# Fitting a minibinder to a Hyphomicrobiales lysozyme

The surface this binder covers is a patchwork of short strands, loops and bits of helix on a lysozyme from Hyphomicrobiales, with charged side chains scattered among nonpolar ones. The binder is a helical miniprotein of 90 residues. All the structures and binding effects here come from computation, not from measurement.

Target sequence: MTNTTSQKAISLIKTSEGCELRTYLCPAGIPTIGFGHTKTVTKDDVKRRKTITEAEAERLLKADLVEFEAGVRKLVKVPLNDDQFGAMVSFAYNLGIGALASSTLLKKINAKAPLAEIERSWLAWNKARVNGVLKPLAGLTKRRKAEFALFAGK

Starting binder: MSEEMRAFVDRLKERIRELAEDEDYTADDIQHDLRRYIRSAFWIFDDSEAREIVEELLAALRRDPRLRSAVDEFKSSPEFAALLSELSSQ

Computed backbone of the complex, before any changes:
């Protein structure tokens, strides 16, 4: 059976991304709607104040997750349950499949490292640039903690 | 408030004031932008700091007569209460 993102992981992603039913520009200037959806969203959509329903936002999220699910399946070399798989999908959706692919976190997961080592490697991914300065963000820390808790079965 | 928190408030306040000079900037646009700014505060800062930022931002915007009615409507809305509840977790 091929892993799928569990319902707990879907809920985590929805909570962590938040939902905006009207288009906006993210801080990087990328047109965005729903649960962080950017594909096919245009600057004209933002100007026109395009809206979608919550049901459509969830549909877009699940469609967007397909490529991240495929990426995680390709990268992970050990058996996972759907909560563990979904926690990694949440990580990759937030930070990029490339970031996961090159991470110490992935190396430790594939080596079946102790959970404490996996936790440290997971929680380290809590920084982003704010006005050119790389700093820990409270929202990233909360998300990494929630993802690891799901991964660890807590 | 820290110096970083004050700078955050001042930047967002001035951003909304600049947008409000556009005749096409509506009360719905104010609500939309405020939701995004509030989410950003909770993303960057911890809960107590973010709540302080939200209170200071809304108070500062309320002093502008062009924005006061829309800000007061947003502050009293169930949508604002729900947003704060959503963001104030764990």
């Amino acid at each position: 059976m091929t892993n799928t993102t569990s319902q707990k992981a879907i809920s985590l992603i929805k909570t962590s991304e938040g939902c905006e039913l009207r288009t906006y520009l993210c801080p990087a200037g990328i047109p965005t709607i729903g649960f962080g959806h950017t594909k096919t969203v245009t600057k004209d959509d933002v100007k026109r104040r395009k809206t979608i329903t919550e049901a459509e936002a969830e549909r877009l999220l699940k469609a967007d997750l397909v490529e991240f699910e495929a990426g995680v399946r390709k990268l992970v070399k050990v058996p996972l349950n759907d909560d563990q798989f979904g926690a990694m999908v949440s990580f990759a959706y937030n930070l990029g499949i490339g970031a996961l692919a090159s991470s110490t976190l992935l190396k430790k997961i594939n080596a079946k490292a102790p959970l404490a080592e996996i936790e440290r490697s997971w929680l380290a991914w809590n920084k982003a640039r704010v006005n050119g300065v790389l700093k820990p963000l409270a929202g990233l820390t909360k998300r990494r903690k929630a993802e690891f808790a799901l991964f660890a079965g807590k | 408030m820290s110096e970083e928190m004050r700078a955050f408030v001042d930047r967002l306040k001035e951003r909304i004031r600049e947008l409000a000079e556009d005749e096409d900037y509506t009360a719905d646009d104010i609500q939309h932008d405020l939701r995004r700014y509030i989410r950003s505060a909770f993303w960057i800062f911890d809960d107590s700091e973010a709540r302080e930022i939200v209170e200071e931002l809304l108070a500062a915007l309320r002093r502008d007569p062009r924005l006061r009615s829309a800000v007061d409507e947003f502050k009293s809305s169930p949508e604002f209460a729900a947003l704060l509840s959503e963001l104030s977790s764990q």

In the starting model, the binder's second helix makes most of the contacts, running past the target's E20, R22 and Y24 toward A138 and G139. Each variant is built on the best design so far, called the template, and compared with it.

## L to E at position 87

The binder's L87, in helix 5, only grazes the target's K142. Could changing it to E weaken the interaction?

Result: Yes, the prediction is weaker binding, so the template stays.

E87 finds no lasting partner, and the binder shifts. Helix 1 gains contacts around the target's P27, but binder D47 loses its salt bridge to K142 and binder R39 its hydrogen bond to C19. The cost may come from this repositioning.

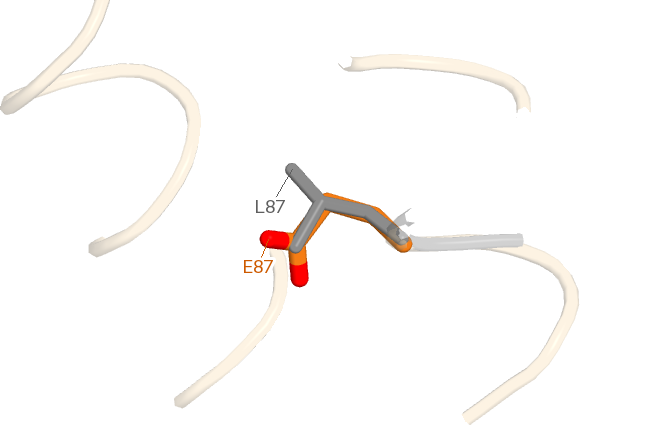
L to E at position 87, with no target residue near enough to draw; close-ups show the old side chain in gray, the new in orange and target residues in blue. These views use one predicted model apiece and draw its polar contacts as dashes; a bond that most other predictions lack is treated as absent in the text.

## R to M at position 39, F to I at position 45

Binder R39 forms a salt bridge with the target's E20 and a hydrogen bond to the backbone of C19, while binder F45 brushes A138. What's the verdict on M and I in their places?

Result: Very unfavourable, with much weaker predicted binding. Neither mutation is kept.

The model cannot place this binder with confidence. Methionine cannot reproduce arginine's polar contacts, but either mutation could be responsible.

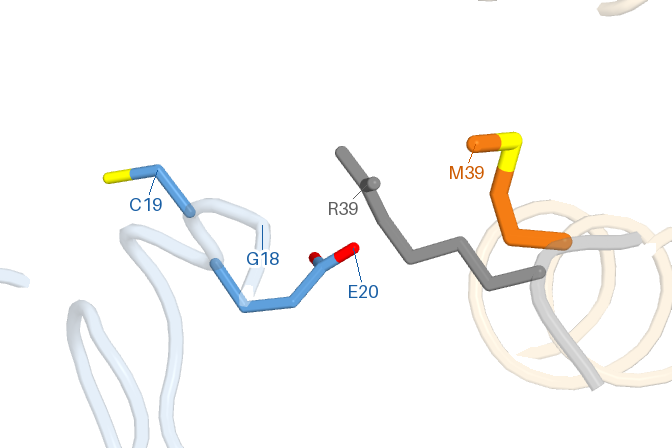
R to M at position 39, laid onto the earlier pose beside target G18, C19 and E20.

## E to I at position 4, R to Y at position 39

Binder E4 pairs with the target's K135, and R39 again starts out holding C19 and E20. Is swapping both for uncharged residues neutral for binding?

Result: No, it's predicted to be beneficial. This variant becomes the template.

I4 rests against the target's V130 and V133, while Y39 only skims T15. The binder shifts, bringing its L12 and R15 onto the target's P27 loop and giving up contacts with L140 and K142. Isoleucine plausibly suits the valines, though the credit belongs to the pair. Evidently R39's salt bridge is dispensable in this combination.

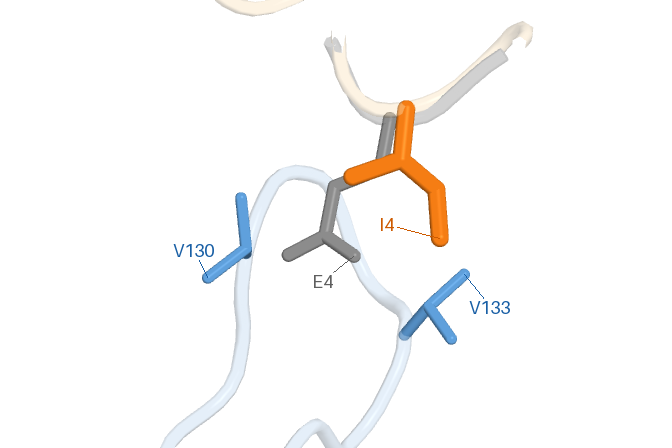
E to I at position 4, with target V130 and V133.

## W to Y at position 43, E to T at position 49

Binder W43 lies against the target's G139, and their backbones share a hydrogen bond. Binder E49 has a salt bridge to K135. If you tried Y and T here, what would you anticipate?

Result: A steep decline in predicted binding. The template is unchanged.

No reliable pose emerges. Threonine cannot keep the salt bridge, which may matter, but its effect cannot be separated from the tyrosine's.

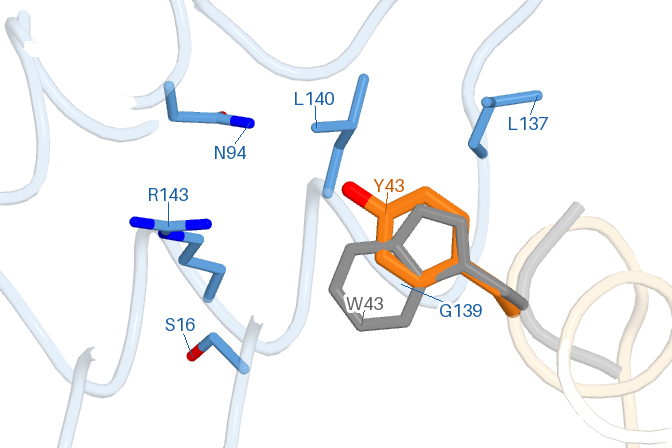
W to Y at position 43, near target S16, L137, G139 and L140.

## I to E at position 4, L to M at position 19

Binder I4 sits on the target's V130 and V133, and binder L19 on its L25. Could restoring E4 and introducing M19 weaken the interaction?

Result: Yes, and the predicted loss is large. Both mutations are dropped.

E4 regains the K135 salt bridge and still meets V130, but leaves V133. M19 makes only glancing contact with L25 and V46. Nonpolar packing thins at both sites, and the salt bridge apparently cannot compensate.

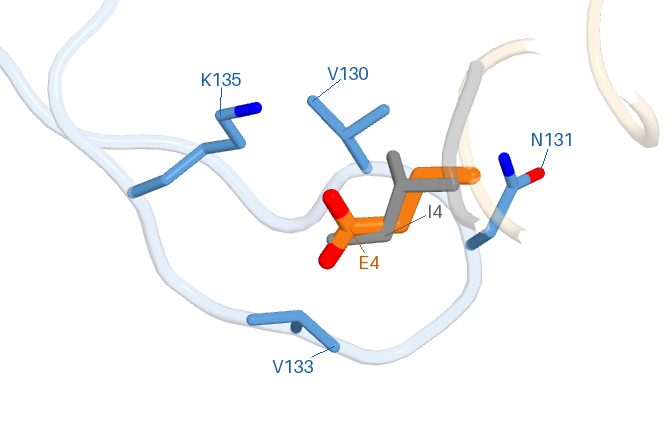
I to E at position 4, with target V130, N131, V133 and K135.

## A to G at position 7, Y to A at position 37

Binder A7 touches the target's N131. Binder Y37 lies against L25 and P27, hydrogen bonding to the L25 backbone. What's the verdict on trimming both?

Result: Neutral. Predicted binding is about the same, and the template stays.

G7 hardly reaches N131, and A37 has no stable contact. Binder L12 and R15 lose contacts with the P27 loop, while binder W43 and I44 gain others around K135, A138 and L140. The gains may offset the losses.

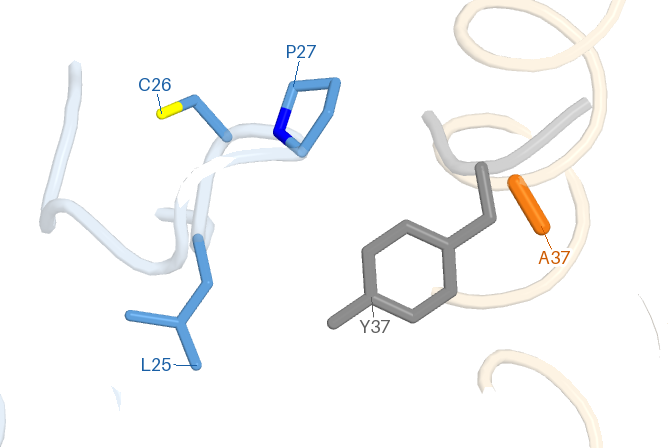
Y to A at position 37, with target L25, C26 and P27.

## R to Y at position 15, H to V at position 32

Binder R15 hydrogen bonds to the backbone of the target's P27 and leans on G29. Binder H32 lies across R22 and Y24. Are Y15 and V32 a neutral change?

Result: No, they're predicted to be highly detrimental, and are discarded.

The binder's placement becomes uncertain. Tyrosine may fit the loop poorly, and valine may be too short to span R22 and Y24, but this variant cannot tell us which matters.

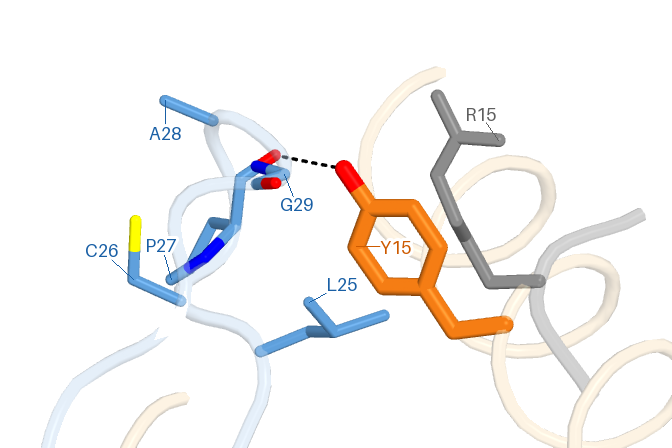
R to Y at position 15, beside target L25 through G29.

## R to Y at position 11, R to K at position 15

Binder R11 hydrogen bonds to the target's N131, and R15 to the P27 backbone. What would you anticipate from Y11 and K15?

Result: A sharp drop in predicted binding, so both arginines stay.

Neither new residue holds on to the target. Binder L12, E18 and L19 also lose their partners, despite gains near A138 and L140. Lysine keeps the charge at position 15, so charge there is apparently not enough to preserve helix 1's contacts when R11 changes too.

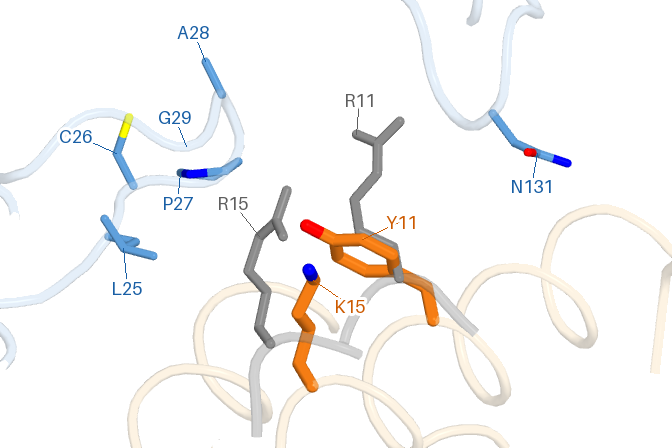
R to K at position 15 and R to Y at position 11, with target L25 through G29 and N131.

## R to Q at position 11, Y to R at position 25

Binder R11 has its hydrogen bond to N131, and binder Y25 lightly touches the target's R49. Could Q11 and R25 weaken the interaction?

Result: Yes, binding is expected to weaken. The template stands.

Q11 just brushes the target's P27 and A28. R25 puts a positive charge near the target's R22 and R49, and although binder D29 gains contact with R49, binder D22 loses its salt bridge there. Repulsion is a plausible cause, alongside the lost hydrogen bond.

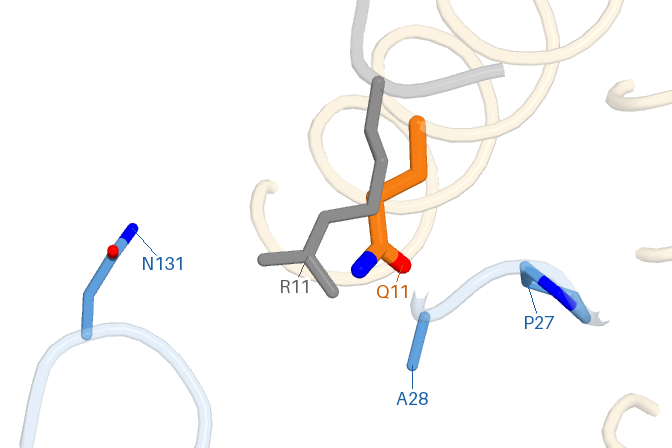
R to Q at position 11, with target P27, A28 and N131.

## R to M at position 36, I to Q at position 44

Binder R36 lies against the target's E20 and Y24, with a salt bridge to the former and a hydrogen bond to the latter. Binder I44 meets V130 and L137. What's the verdict on M36 and Q44?

Result: Neutral, with predicted binding essentially unchanged. Neither is adopted.

M36 still covers E20 and Y24, while Q44 only skims L137. Much of R36's contribution may therefore come from its long side chain filling the space.

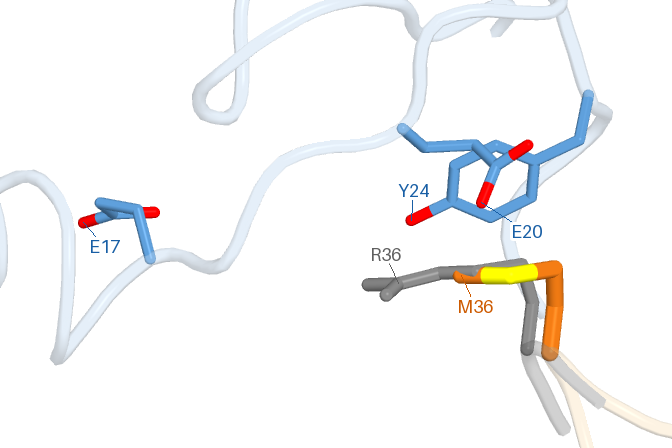
R to M at position 36, with target E17, E20 and Y24.

## W to E at position 43

Binder W43 rests on the target's G139, with a hydrogen bond between their backbones. Is replacing it with E neutral for binding?

Result: No, the model finds it beneficial. E43 joins the template.

E43 makes only light contact with the target's E17, G18 and G139. Binder I44 gains a backbone hydrogen bond with A138, while binder R36 loses its bond to Y24. Removing the bulky ring may let the helix end settle, but the contacts do not clearly explain the gain.

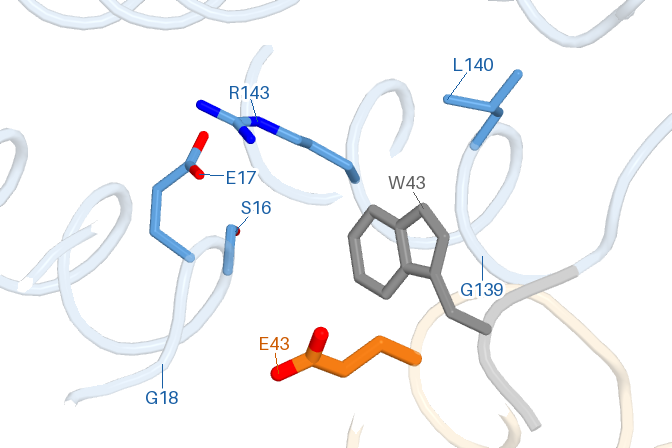
W to E at position 43, near target S16, E17, G18, G139, L140 and R143.

## R to M at position 15

Binder R15 now lies along the target's L25, P27 and G29, hydrogen bonding to the P27 backbone. What would you anticipate from M alone?

Result: A large decline in predicted binding. R15 is retained.

M15 keeps L25 and P27 but loses G29 and the hydrogen bond. Binder R11 moves to bond with the loop's backbone, without rescuing the variant. With Y and K also appearing in poor variants, arginine's combination of reach and hydrogen bonding seems to suit this site.

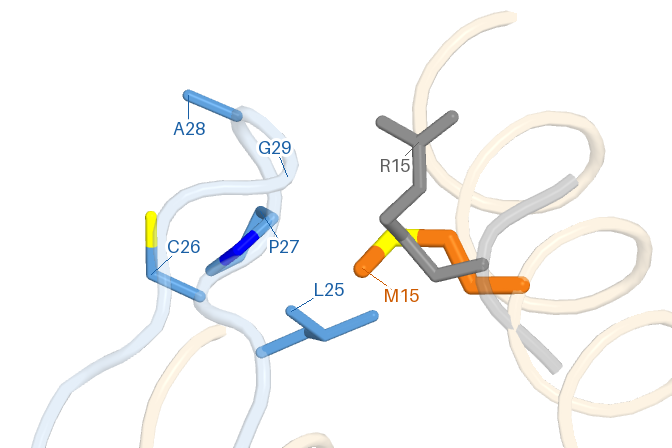
R to M at position 15, with target L25 through G29.

## L to D at position 12

Binder L12 presses against the target's P27. Could D here weaken the interaction?

Result: Yes, greatly, according to the prediction. L12 stays.

D12 scarcely reaches P27, and binder F8 loses the proline too, though binder H32 gains a hydrogen bond to T23. A short, charged side chain is probably a poor partner for a nonpolar ring, and may also disturb the binder's own packing.

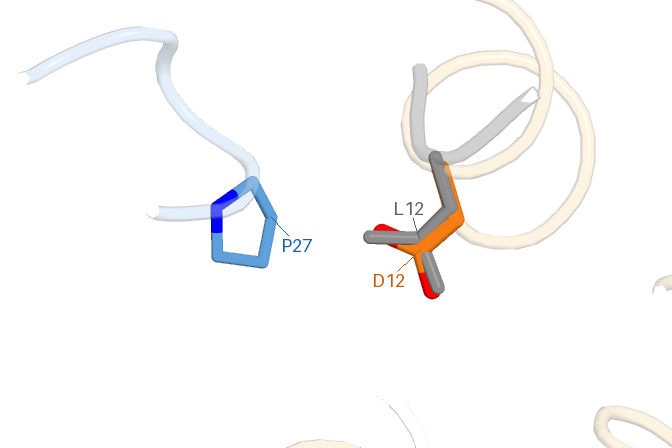
L to D at position 12, with target P27.

## E to M at position 18, E to M at position 43

Binder E18 forms a salt bridge with the target's K43. The binder's own position 43 grazes target E17, G18 and G139. What's the verdict on two methionines?

Result: Strongly unfavourable, with far weaker predicted binding. Both glutamates remain.

M18 has no lasting contact, and M43 only brushes S16 and G139. Binder R15 loses its packing against P27, despite small gains along helix 2. The missing salt bridge is a reasonable suspect, but is not tested alone.

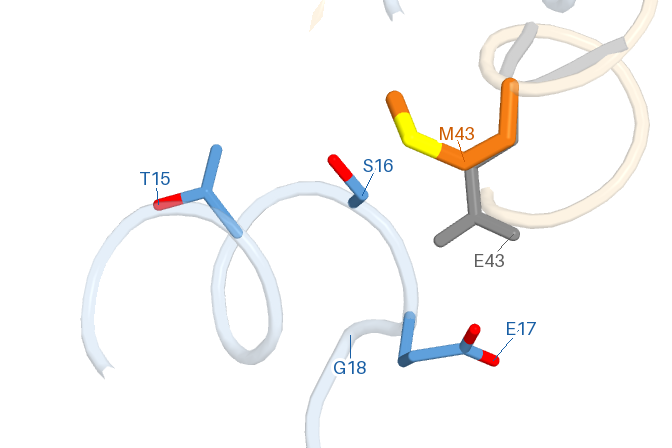
E to M at position 43, beside target T15 through G18.

## H to F at position 32, S to F at position 40

Binder H32 hydrogen bonds to the target's E20 and R22 and rests on R22. Binder S40 hardly reaches P27. Are two phenylalanines a neutral change?

Result: No, they're predicted to improve binding. This becomes the template.

F32 spreads across E20, R22 and Y24, while F40 fits against Y24, C26 and P27. Binder R36 also forms a salt bridge with E20. Together, the rings probably cover enough surface to outweigh histidine's lost hydrogen bonds.

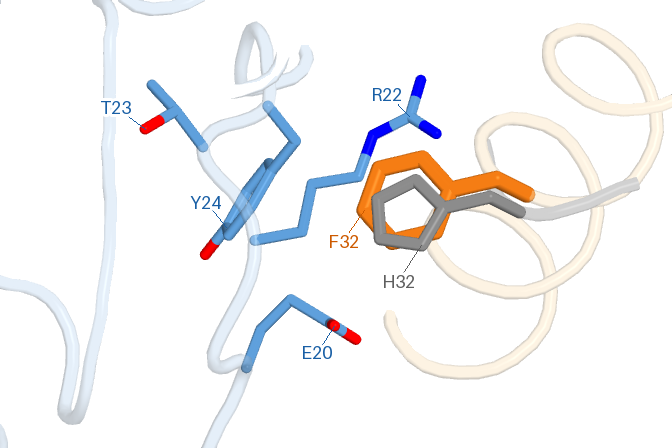
H to F at position 32, with target E20, R22, T23 and Y24.

## F to W at position 40

Binder F40 sits against the target's Y24, C26 and P27. If you tried W, what would you anticipate?

Result: A major decline in predicted binding. F40 is kept.

W40 touches the same residues, but binder R36 loses its salt bridge to E20. Since the variant with M36 tolerates that loss, it is unlikely to be the whole explanation. The larger ring may simply fit badly.

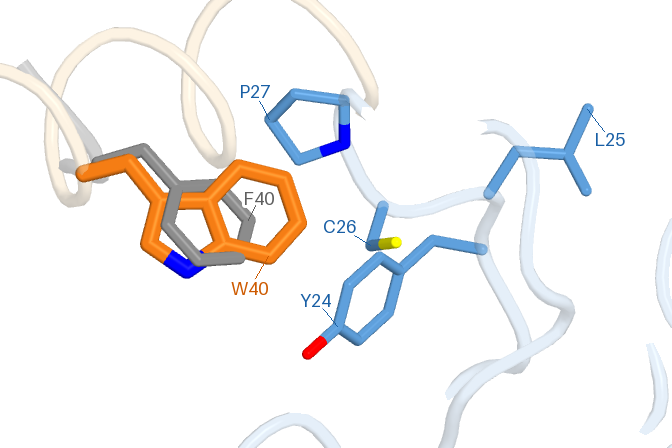
F to W at position 40, with target Y24 through P27.

## The resulting design

The best design overall carries E to I at position 4, H to F at position 32, R to Y at position 39, S to F at position 40 and W to E at position 43. It is predicted to bind far better than the start, with a confidently modelled interface.

Final binder: MSEIMRAFVDRLKERIRELAEDEDYTADDIQFDLRRYIYFAFEIFDDSEAREIVEELLAALRRDPRLRSAVDEFKSSPEFAALLSELSSQ

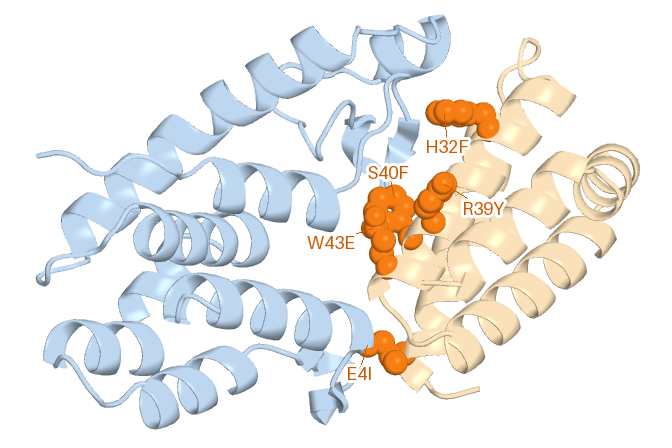
The final complex, with the target in pale blue, the binder in pale orange and the changed side chains as orange spheres.

## What this target wants

The predictions favor a largely nonpolar grip on the target's Y24 to P27 stretch. Binder F8, R11, L12, R15 and F40 gather around P27, with L19 on L25 and F32 across R22 and Y24. Single mutations give the clearest support: leucine over aspartate at position 12, arginine over methionine at 15, and phenylalanine over tryptophan at 40.

At the other patch, the models favor nonpolar I4 against the target's V130 and L137, though that evidence comes from paired mutations. Binder I44 adds backbone hydrogen bonds to A138 and G139, and glutamate does better than tryptophan at position 43.

Around the edges, the favored design matches charges: binder D22 and D29 face the target's R49, with D29 also reaching R22, while binder R35 and R36 face E20. Positions 7, 36, 37 and 44 look tolerant in the pairs tried. The predictions argue against a charge at position 12, replacing R15, or enlarging F40, and more tentatively against a positive residue near the target's R22 and R49 or removing the acid at binder position 18.